# Fitting an antibody to a charged, partly greasy site on TSP-13

How does a binder cover a surface where acids, bases and exposed hydrophobic side chains lie close together? Covering a charge costs it water, so it needs a polar partner, while a hydrophobic patch needs a close fit. This site on TSP-13, from Cotesia, poses both problems to an antibody Fv.

Target sequence (possibly one domain of the protein): MKLNVLIFGLMTICVIYTSAYNKSCAKLGEICKDEADCCNKFDGCFLSVKEHVSRCQGDGLLDSSCRHPIECSRILGGTCKNGICNCKSDHRRYNRHRCKPRHLKPWAKWHDE

Starting Fv: VH: QVQLVQSGAELKKPGSSVKVSCKASGYIFILYRINWVKQAPGQGLEWIGRINPYSDITHYNQDFKDKATLTVDKSTNTAYMELSSLRSEDTAVYYCARGGLHYFSDWGQGTLVTVSS VL: DIQMTQSPSTLSASVGDRVTITCKASENLGYVVSWYQQKPGKAPKLLIYGTDILETGVPSRFSGSGSGTDFTLTISSLQPDDFATYYCGQYLNGSGTFGQGTKVEVK

Co-folded model of the target and the binder:
Amino acid sequence: MKLNVLIFGLMTICVIYTSAYNKSCAKLGEICKDEADCCNKFDGCFLSVKEHVSRCQGDGLLDSSCRHPIECSRILGGTCKNGICNCKSDHRRYNRHRCKPRHLKPWAKWHDE
Amino acid sequence: QVQLVQSGAELKKPGSSVKVSCKASGYIFILYRINWVKQAPGQGLEWIGRINPYSDITHYNQDFKDKATLTVDKSTNTAYMELSSLRSEDTAVYYCARGGLHYFSDWGQGTLVTVSS
Amino acid sequence: DIQMTQSPSTLSASVGDRVTITCKASENLGYVVSWYQQKPGKAPKLLIYGTDILETGVPSRFSGSGSGTDFTLTISSLQPDDFATYYCGQYLNGSGTFGQGTKVEVK
Repeated sequence: MKLNVLIFGLMTICVIYTSAYNKSCAKLGEICKDEADCCNKFDGCFLSVKEHVSRCQGDGLLDSSCRHPIECSRILGGTCKNGICNCKSDHRRYNRHRCKPRHLKPWAKWHDE
Repeated sequence: QVQLVQSGAELKKPGSSVKVSCKASGYIFILYRINWVKQAPGQGLEWIGRINPYSDITHYNQDFKDKATLTVDKSTNTAYMELSSLRSEDTAVYYCARGGLHYFSDWGQGTLVTVSS
Repeated sequence: DIQMTQSPSTLSASVGDRVTITCKASENLGYVVSWYQQKPGKAPKLLIYGTDILETGVPSRFSGSGSGTDFTLTISSLQPDDFATYYCGQYLNGSGTFGQGTKVEVK
């Protein structure tokens, strides 16, 4: 970015300089140009054809970003917790797309395996 | 049905360049990245880079930043990889692959590029 | 750059054997690992993604496991069609890396 724009306005200069110097990763739902722009390394940069821009979104599996439990419905026993797809409180992690109920012993067979 | 069909084998002299094509069909081209992968004779797979066909934004493996140039033609659903300043170590089969979010879901048949003096 | 280290490099096996191939990543990948099969003169074929999810049409004798940095591909009962080279891979943040490959050959 060239700094010659700084001579045309304090607000413009501040915004441009702050953006260039303090550029942060794109959070869930924010515009991205590439997957590397997304803060969560498990998120993708998906094109919204209607909007003509791409945005960071989770893939619906454990550790990806979410806002609502439905976004984690690809996980058996999953939910959205603190902005991350995670297991429901009565479940524990088994693999990326499954959570086992806590009442099952580690050696017990889980039906949908 | 997803298909990636690559251009035919190339025999090149050192110092020249080559442009390999990868024609996509069976899906919406602009929604998926196209990746390129090198496999030297008897060797493993090495990721070269990717291109977003919607935005033309590329990302390269550091080892290939000065070797490969990735482009697309949206009107023909075709991705291209150009290799410059060819050397003998560039002799390999080159694959294009459609990227899923975290994996390479569909692969072209490969293009052999042979560089011999 | 994420490094992926496979072992063994070559594995001799007979039809019916249980085959295990391991892959170690230089950093935590969570569950984001894929496995590919390649036969001579052919393109790689995706077998498994997300550590343990079989791609459509892949036989159930193939399975994957692991998390973090250590991942395993298992063939429960090796078939003649399974003699091939296998690669683990990651494609995290749109940047890809492969293991060096494991050749499974006839004993």

All structures and changes in binding here come from a predictive model, not from experiments. Numbering runs sequentially along each chain. Antibody residues are marked VH or VL, and unmarked residues are the target's. The starting Fv is the first running best.

## 1. VL V32A

VL V32A gives a predicted loss. VL Val32, in CDR-L1, rests against Phe42, and with alanine the model cannot place the antibody reliably. The smaller side chain probably leaves the ring poorly covered.

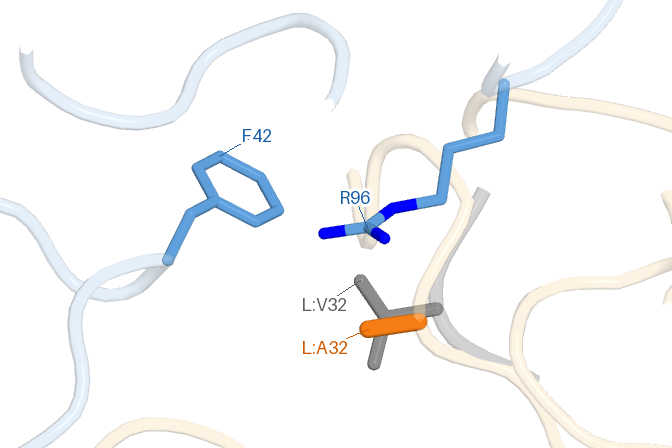
VL V32A near Phe42 and Arg96, with the old side chain gray, the new one orange and target residues blue. Here and below, any dashes link polar atoms that lie close in one sampled model; the text counts only contacts that most of the models share.

## 2. VH Y54L and VL E27T

With VH Y54L and VL E27T, the Fv is less likely to bind, by the model. VH Tyr54 in CDR-H2 lies against Leu47 and hydrogen-bonds to the His52 backbone, while VL Glu27 grazes Lys41. The new complex is uncertain. Leucine cannot make that hydrogen bond, but either edit could be responsible.

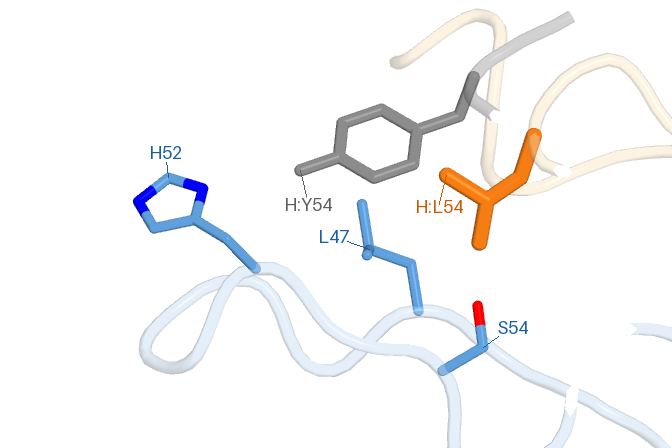
VH Y54L beside Leu47, His52 and Ser54.

## 3. VH R33K and VL Y31H

Pairing VH R33K with VL Y31H brings a predicted loss. VH Arg33 in CDR-H1 forms a salt bridge with Glu35 and a hydrogen bond to the Cys45 backbone. VL Tyr31 in CDR-L1 covers Asn95 and Arg96. No dependable arrangement emerges, perhaps because lysine lacks arginine's spread of donors or because histidine covers less surface.

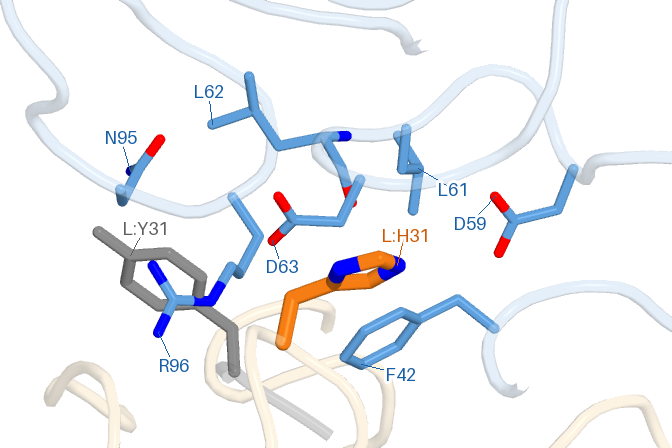
VL Y31H among Leu62, Asp63, Asn95 and Arg96.

## 4. VH I30V and VH H102Y

VH I30V and VH H102Y make binding less likely, by the model. VH Ile30 touches Leu47, and VH His102 in CDR-H3 both contacts Phe42 and hydrogen-bonds to its backbone. The docking becomes uncertain. Tyrosine lacks the ring nitrogens and valine has less reach, so either may matter.

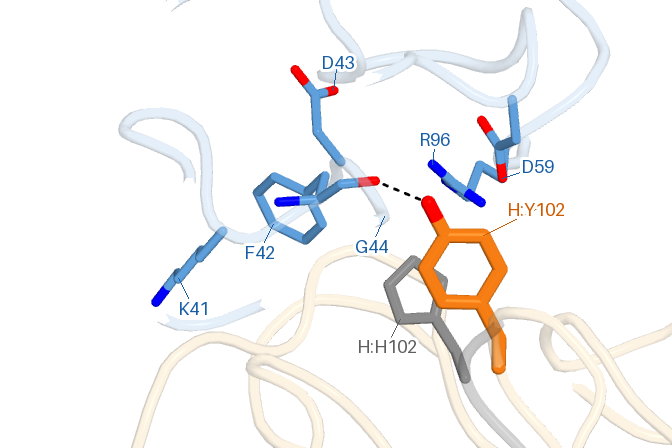
VH H102Y near Lys41, Phe42 and Asp43.

## 5. VH Y54V and VH L101K

For VH Y54V with VH L101K, the result is a predicted loss. VH Leu101 in CDR-H3 nestles against Phe46 and Asp59. Lysine could in principle pair with the acid, but the model settles on no clear complex. Charge beside Phe46 may be costly, as may losing the VH Tyr54 ring.

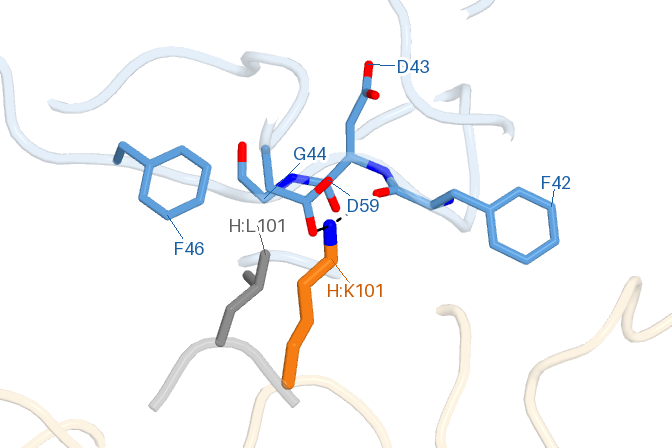
VH L101K near Phe42, Phe46 and Asp59.

## 6. VL L92K

VL L92K is less likely to bind, by the model. VL Leu92 in CDR-L3 leans on Lys41 and Phe42, and the variant's placement is unreliable. Lysine plausibly weakens the hydrophobic contact while bringing like charges together.

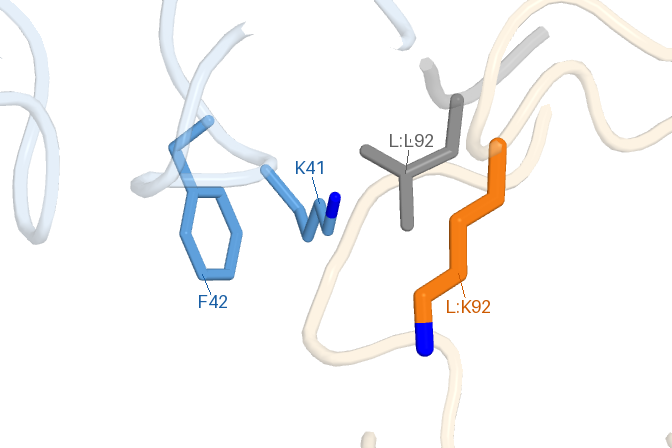
VL L92K beside Lys41 and Phe42.

## 7. VL V32Q and VL I53D

VL V32Q and VL I53D produce a large predicted gain and become part of the running best. VL Gln32 keeps the Phe42 contact. In CDR-L2, VL Ile53 only brushes His97, whereas aspartate sits against it, hydrogen-bonds to it and forms a salt bridge with Arg96. An acid suits this basic patch, though this design cannot divide the credit.

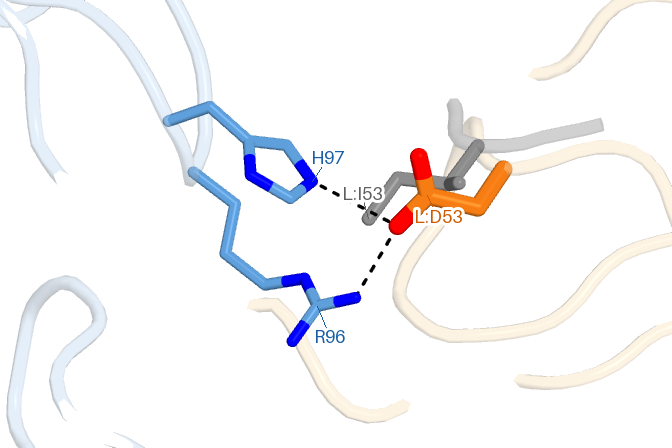
VL I53D beside Arg96 and His97.

## 8. VH L101I and VL Y49R

Combining VH L101I and VL Y49R gives a large predicted loss. VH Ile101 retains Phe46 and Asp59 and adds Gly44. Framework residue VL Arg49 skims Arg96, as the tyrosine does, but VL Asp53 loses hold of His97. The added positive charge may disturb that patch, or the changed branching may fit poorly in CDR-H3.

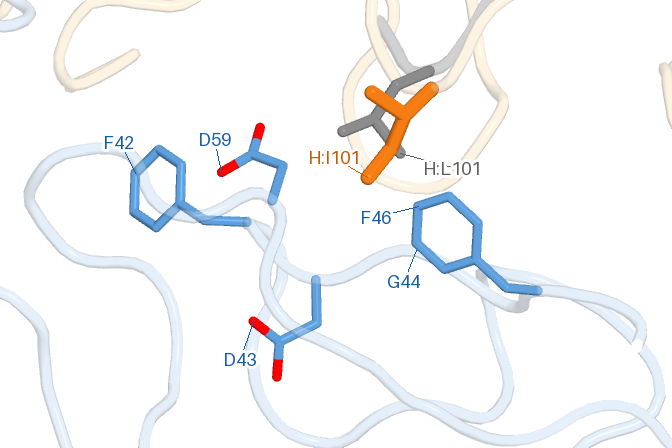
VH L101I near Gly44, Phe46 and Asp59.

## 9. VH I57E and VL D53W

The Fv carrying VH I57E and VL D53W is far less likely to bind, by the model. In CDR-H2, VH Glu57 touches Lys33 as isoleucine does, without forming a salt bridge. VL Trp53 keeps the His97 interactions but gives up the Arg96 salt bridge, a plausible cause. A new salt bridge from VL Glu27 to Lys41 does not compensate.

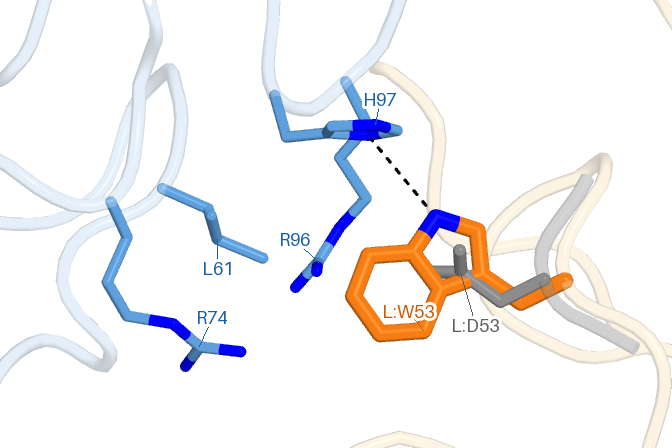
VL D53W near Arg96 and His97.

## 10. VL N28D and VL N93L

A large predicted loss follows VL N28D and VL N93L. VL Asn28 in CDR-L1 hydrogen-bonds to Lys41 through its own backbone, and VL Asn93 in CDR-L3 rests on the same lysine. An acid nearby might seem helpful, but the new complex is too uncertain for contacts to explain the result.

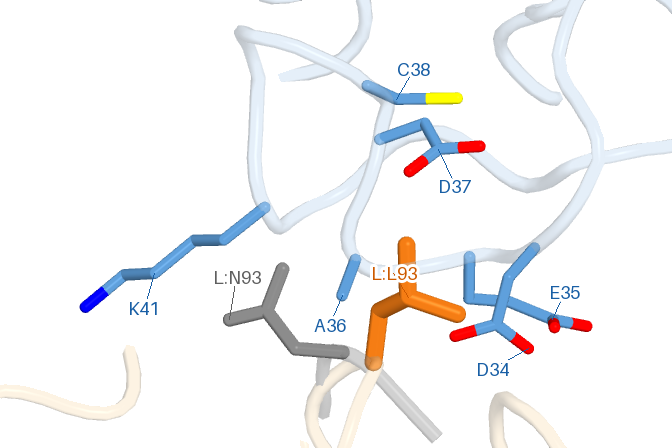
VL N93L near Glu35, Ala36, Cys38 and Lys41, with the variant laid onto the earlier design's pose.

## 11. VH R33Y and VH L101K

VH R33Y plus VH L101K leaves binding much less likely, by the model, and no trustworthy complex results. Tyrosine cannot replace the salt bridge to Glu35, and lysine again puts charge where leucine meets Phe46. Either could explain the drop.

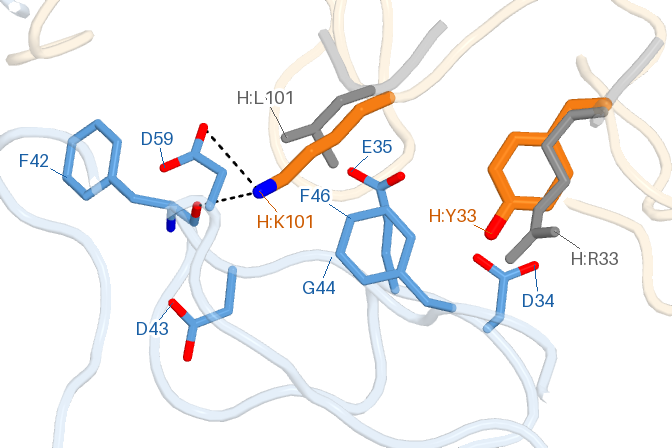
VH L101K and VH R33Y near Asp34, Glu35, Phe46 and Asp59.

## 12. VL D53H

On its own, VL D53H causes a large predicted loss. The aspartate engages Arg96 and His97, while the histidine variant has no well-defined position on the target. Together with design 9, this suggests that negative charge matters here beyond hydrogen bonding alone.

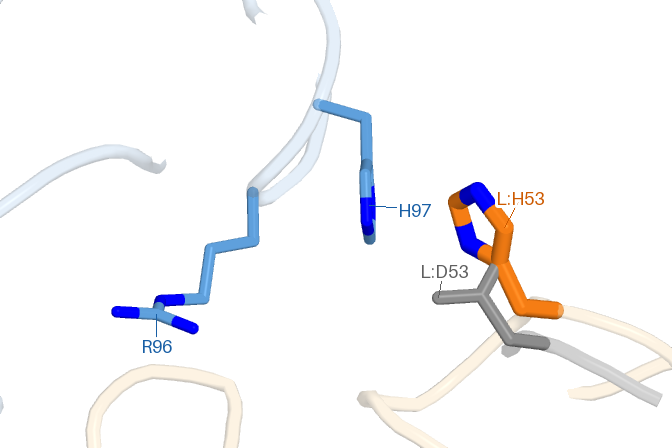
VL D53H beside Arg96 and His97.

## 13. VH I57F and VL L29I

VH I57F with VL L29I yields a predicted gain, and both carry forward. VH Phe57 extends the isoleucine's contact with Lys33 to Asp34, while VL residue 29 in CDR-L1 only grazes Phe42 before and after. The VL Glu27 salt bridge to Lys41 also appears. The broader ring is a plausible contributor, but neither edit is tested alone.

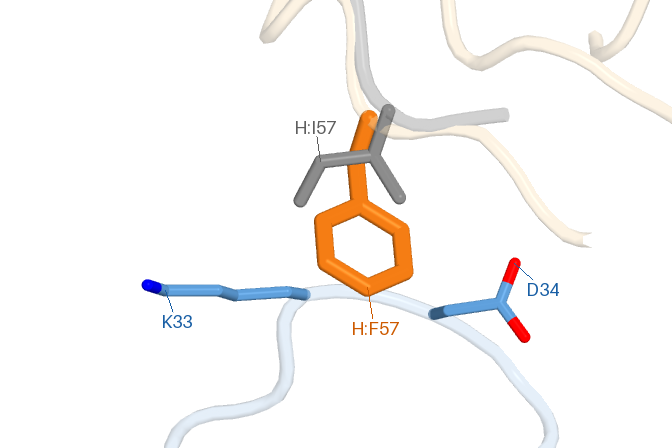
VH I57F beside Lys33 and Asp34.

## 14. VL Q32V

The reversion VL Q32V is less likely to bind, by the model. Valine still meets Phe42 and also touches Arg96. However, Arg96 loses its salt bridge with VL Asp53 and its hydrogen bond to the VL Gly50 backbone, and VL Tyr31 parts from Leu62. Glutamine therefore contributes in its own right, perhaps by positioning its neighbors.

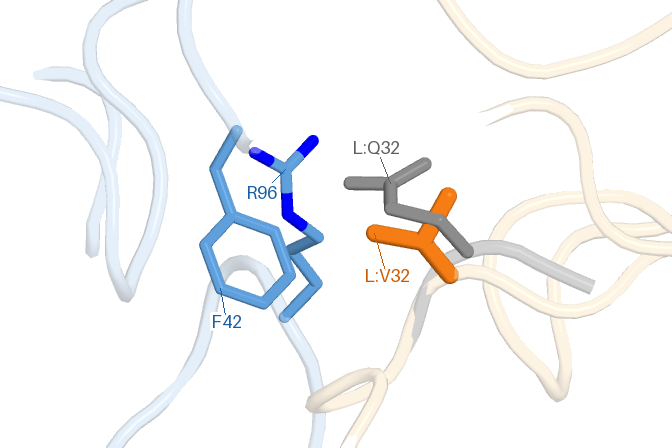
VL Q32V near Phe42 and Arg96.

## 15. VL Y31F

With VL Y31F, the Fv is more likely to bind, by the model, and becomes the running best. Phenylalanine keeps the tyrosine's contacts with Leu62, Asn95 and Arg96 and adds Arg93 and Tyr94. Without the hydroxyl, the ring may seat more closely. Elsewhere, VL Tyr49 settles against Arg96 and VL Asn93 gains hydrogen bonds to the Glu35 and Lys41 backbones, although the VL Gly50 bond disappears.

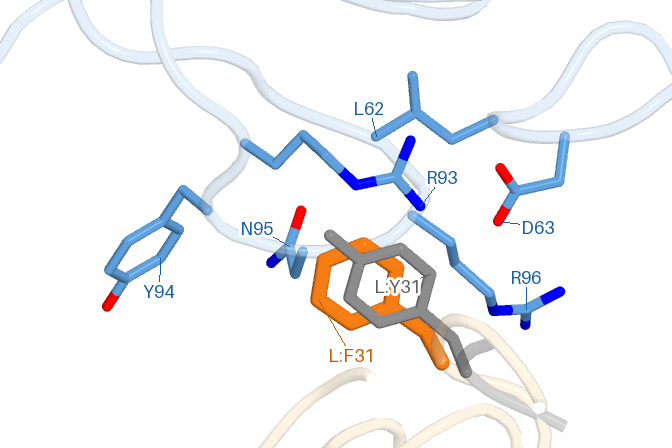
VL Y31F among Leu62, Arg93, Tyr94, Asn95 and Arg96.

## 16. VH R33Y and VL F31L

Introducing VH R33Y and VL F31L leads to a large predicted loss, with the docking left in doubt. One edit removes the charge facing Glu35, and the other removes the flat ring spanning Leu62 and Arg93 to Arg96. Their effects cannot be separated.

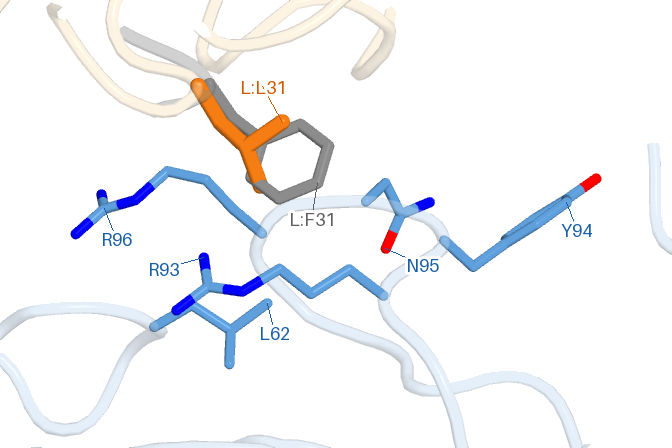
VL F31L near Leu62, Tyr94, Asn95 and Arg96.

## 17. VH R50Y and VL D53H

VH R50Y and VL D53H make the Fv far less likely to bind, by the model. VH Arg50 in CDR-H2 forms salt bridges with Asp34 and Glu35, which tyrosine cannot do, and no reliable complex emerges. Because VL D53H alone brings a large predicted loss, this says little about VH Arg50 itself.

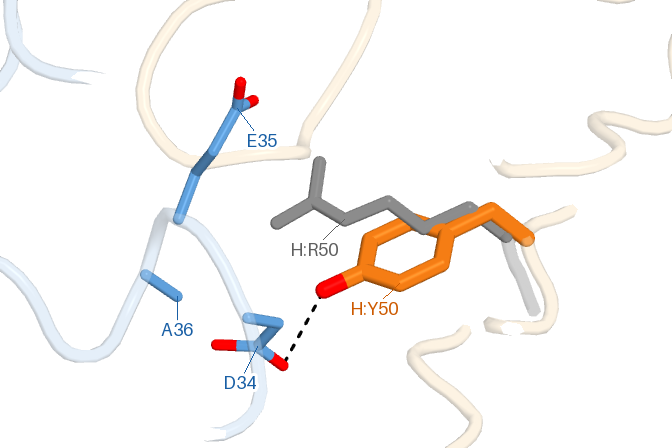
VH R50Y beside Asp34, Glu35 and Ala36.

## What the target asks of a binder

The best overall is design 15, which carries VH I57F and VL L29I, Y31F, V32Q and I53D. It shows a large predicted gain over the start, and its interface is modelled with confidence.

Final Fv: VH: QVQLVQSGAELKKPGSSVKVSCKASGYIFILYRINWVKQAPGQGLEWIGRINPYSDFTHYNQDFKDKATLTVDKSTNTAYMELSSLRSEDTAVYYCARGGLHYFSDWGQGTLVTVSS VL: DIQMTQSPSTLSASVGDRVTITCKASENIGFQVSWYQQKPGKAPKLLIYGTDDLETGVPSRFSGSGSGTDFTLTISSLQPDDFATYYCGQYLNGSGTFGQGTKVEVK

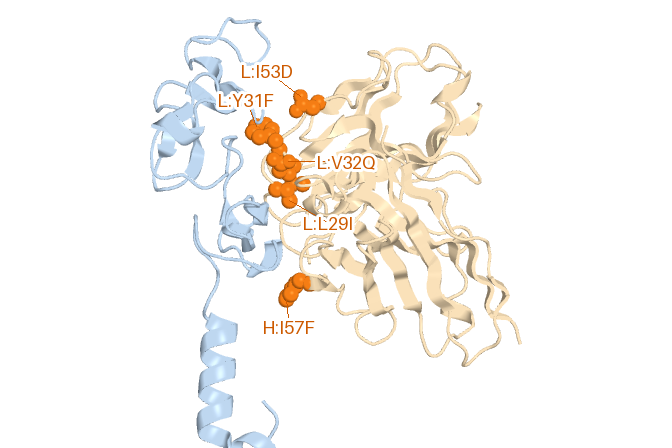
The whole final complex, with the target pale blue, the binder pale orange and side chains that differ from the start as orange spheres.

The predictions favor opposite charges at two patches: VL Asp53 facing Arg96 and His97, and VH Arg33 and VH Arg50 facing the Asp34 and Glu35 pair. Support for the arginines is less direct, since they change only alongside other edits.

Around Phe42, the model prefers glutamine at VL 32 and leucine at VL 92, with VH His102 bonding to the backbone. It favors a ring without a hydroxyl at VL 31. The best design also has VH Leu101 against Phe46, aromatic VH Tyr54 and VH Phe57 against Leu47 and Lys33 respectively, and VL Asn93 bonding to the target backbone.

The clearest things to avoid, by these predictions, are removing the acid at VL 53, shortening VL 32, and placing a positive charge at VL 92 beside Lys41.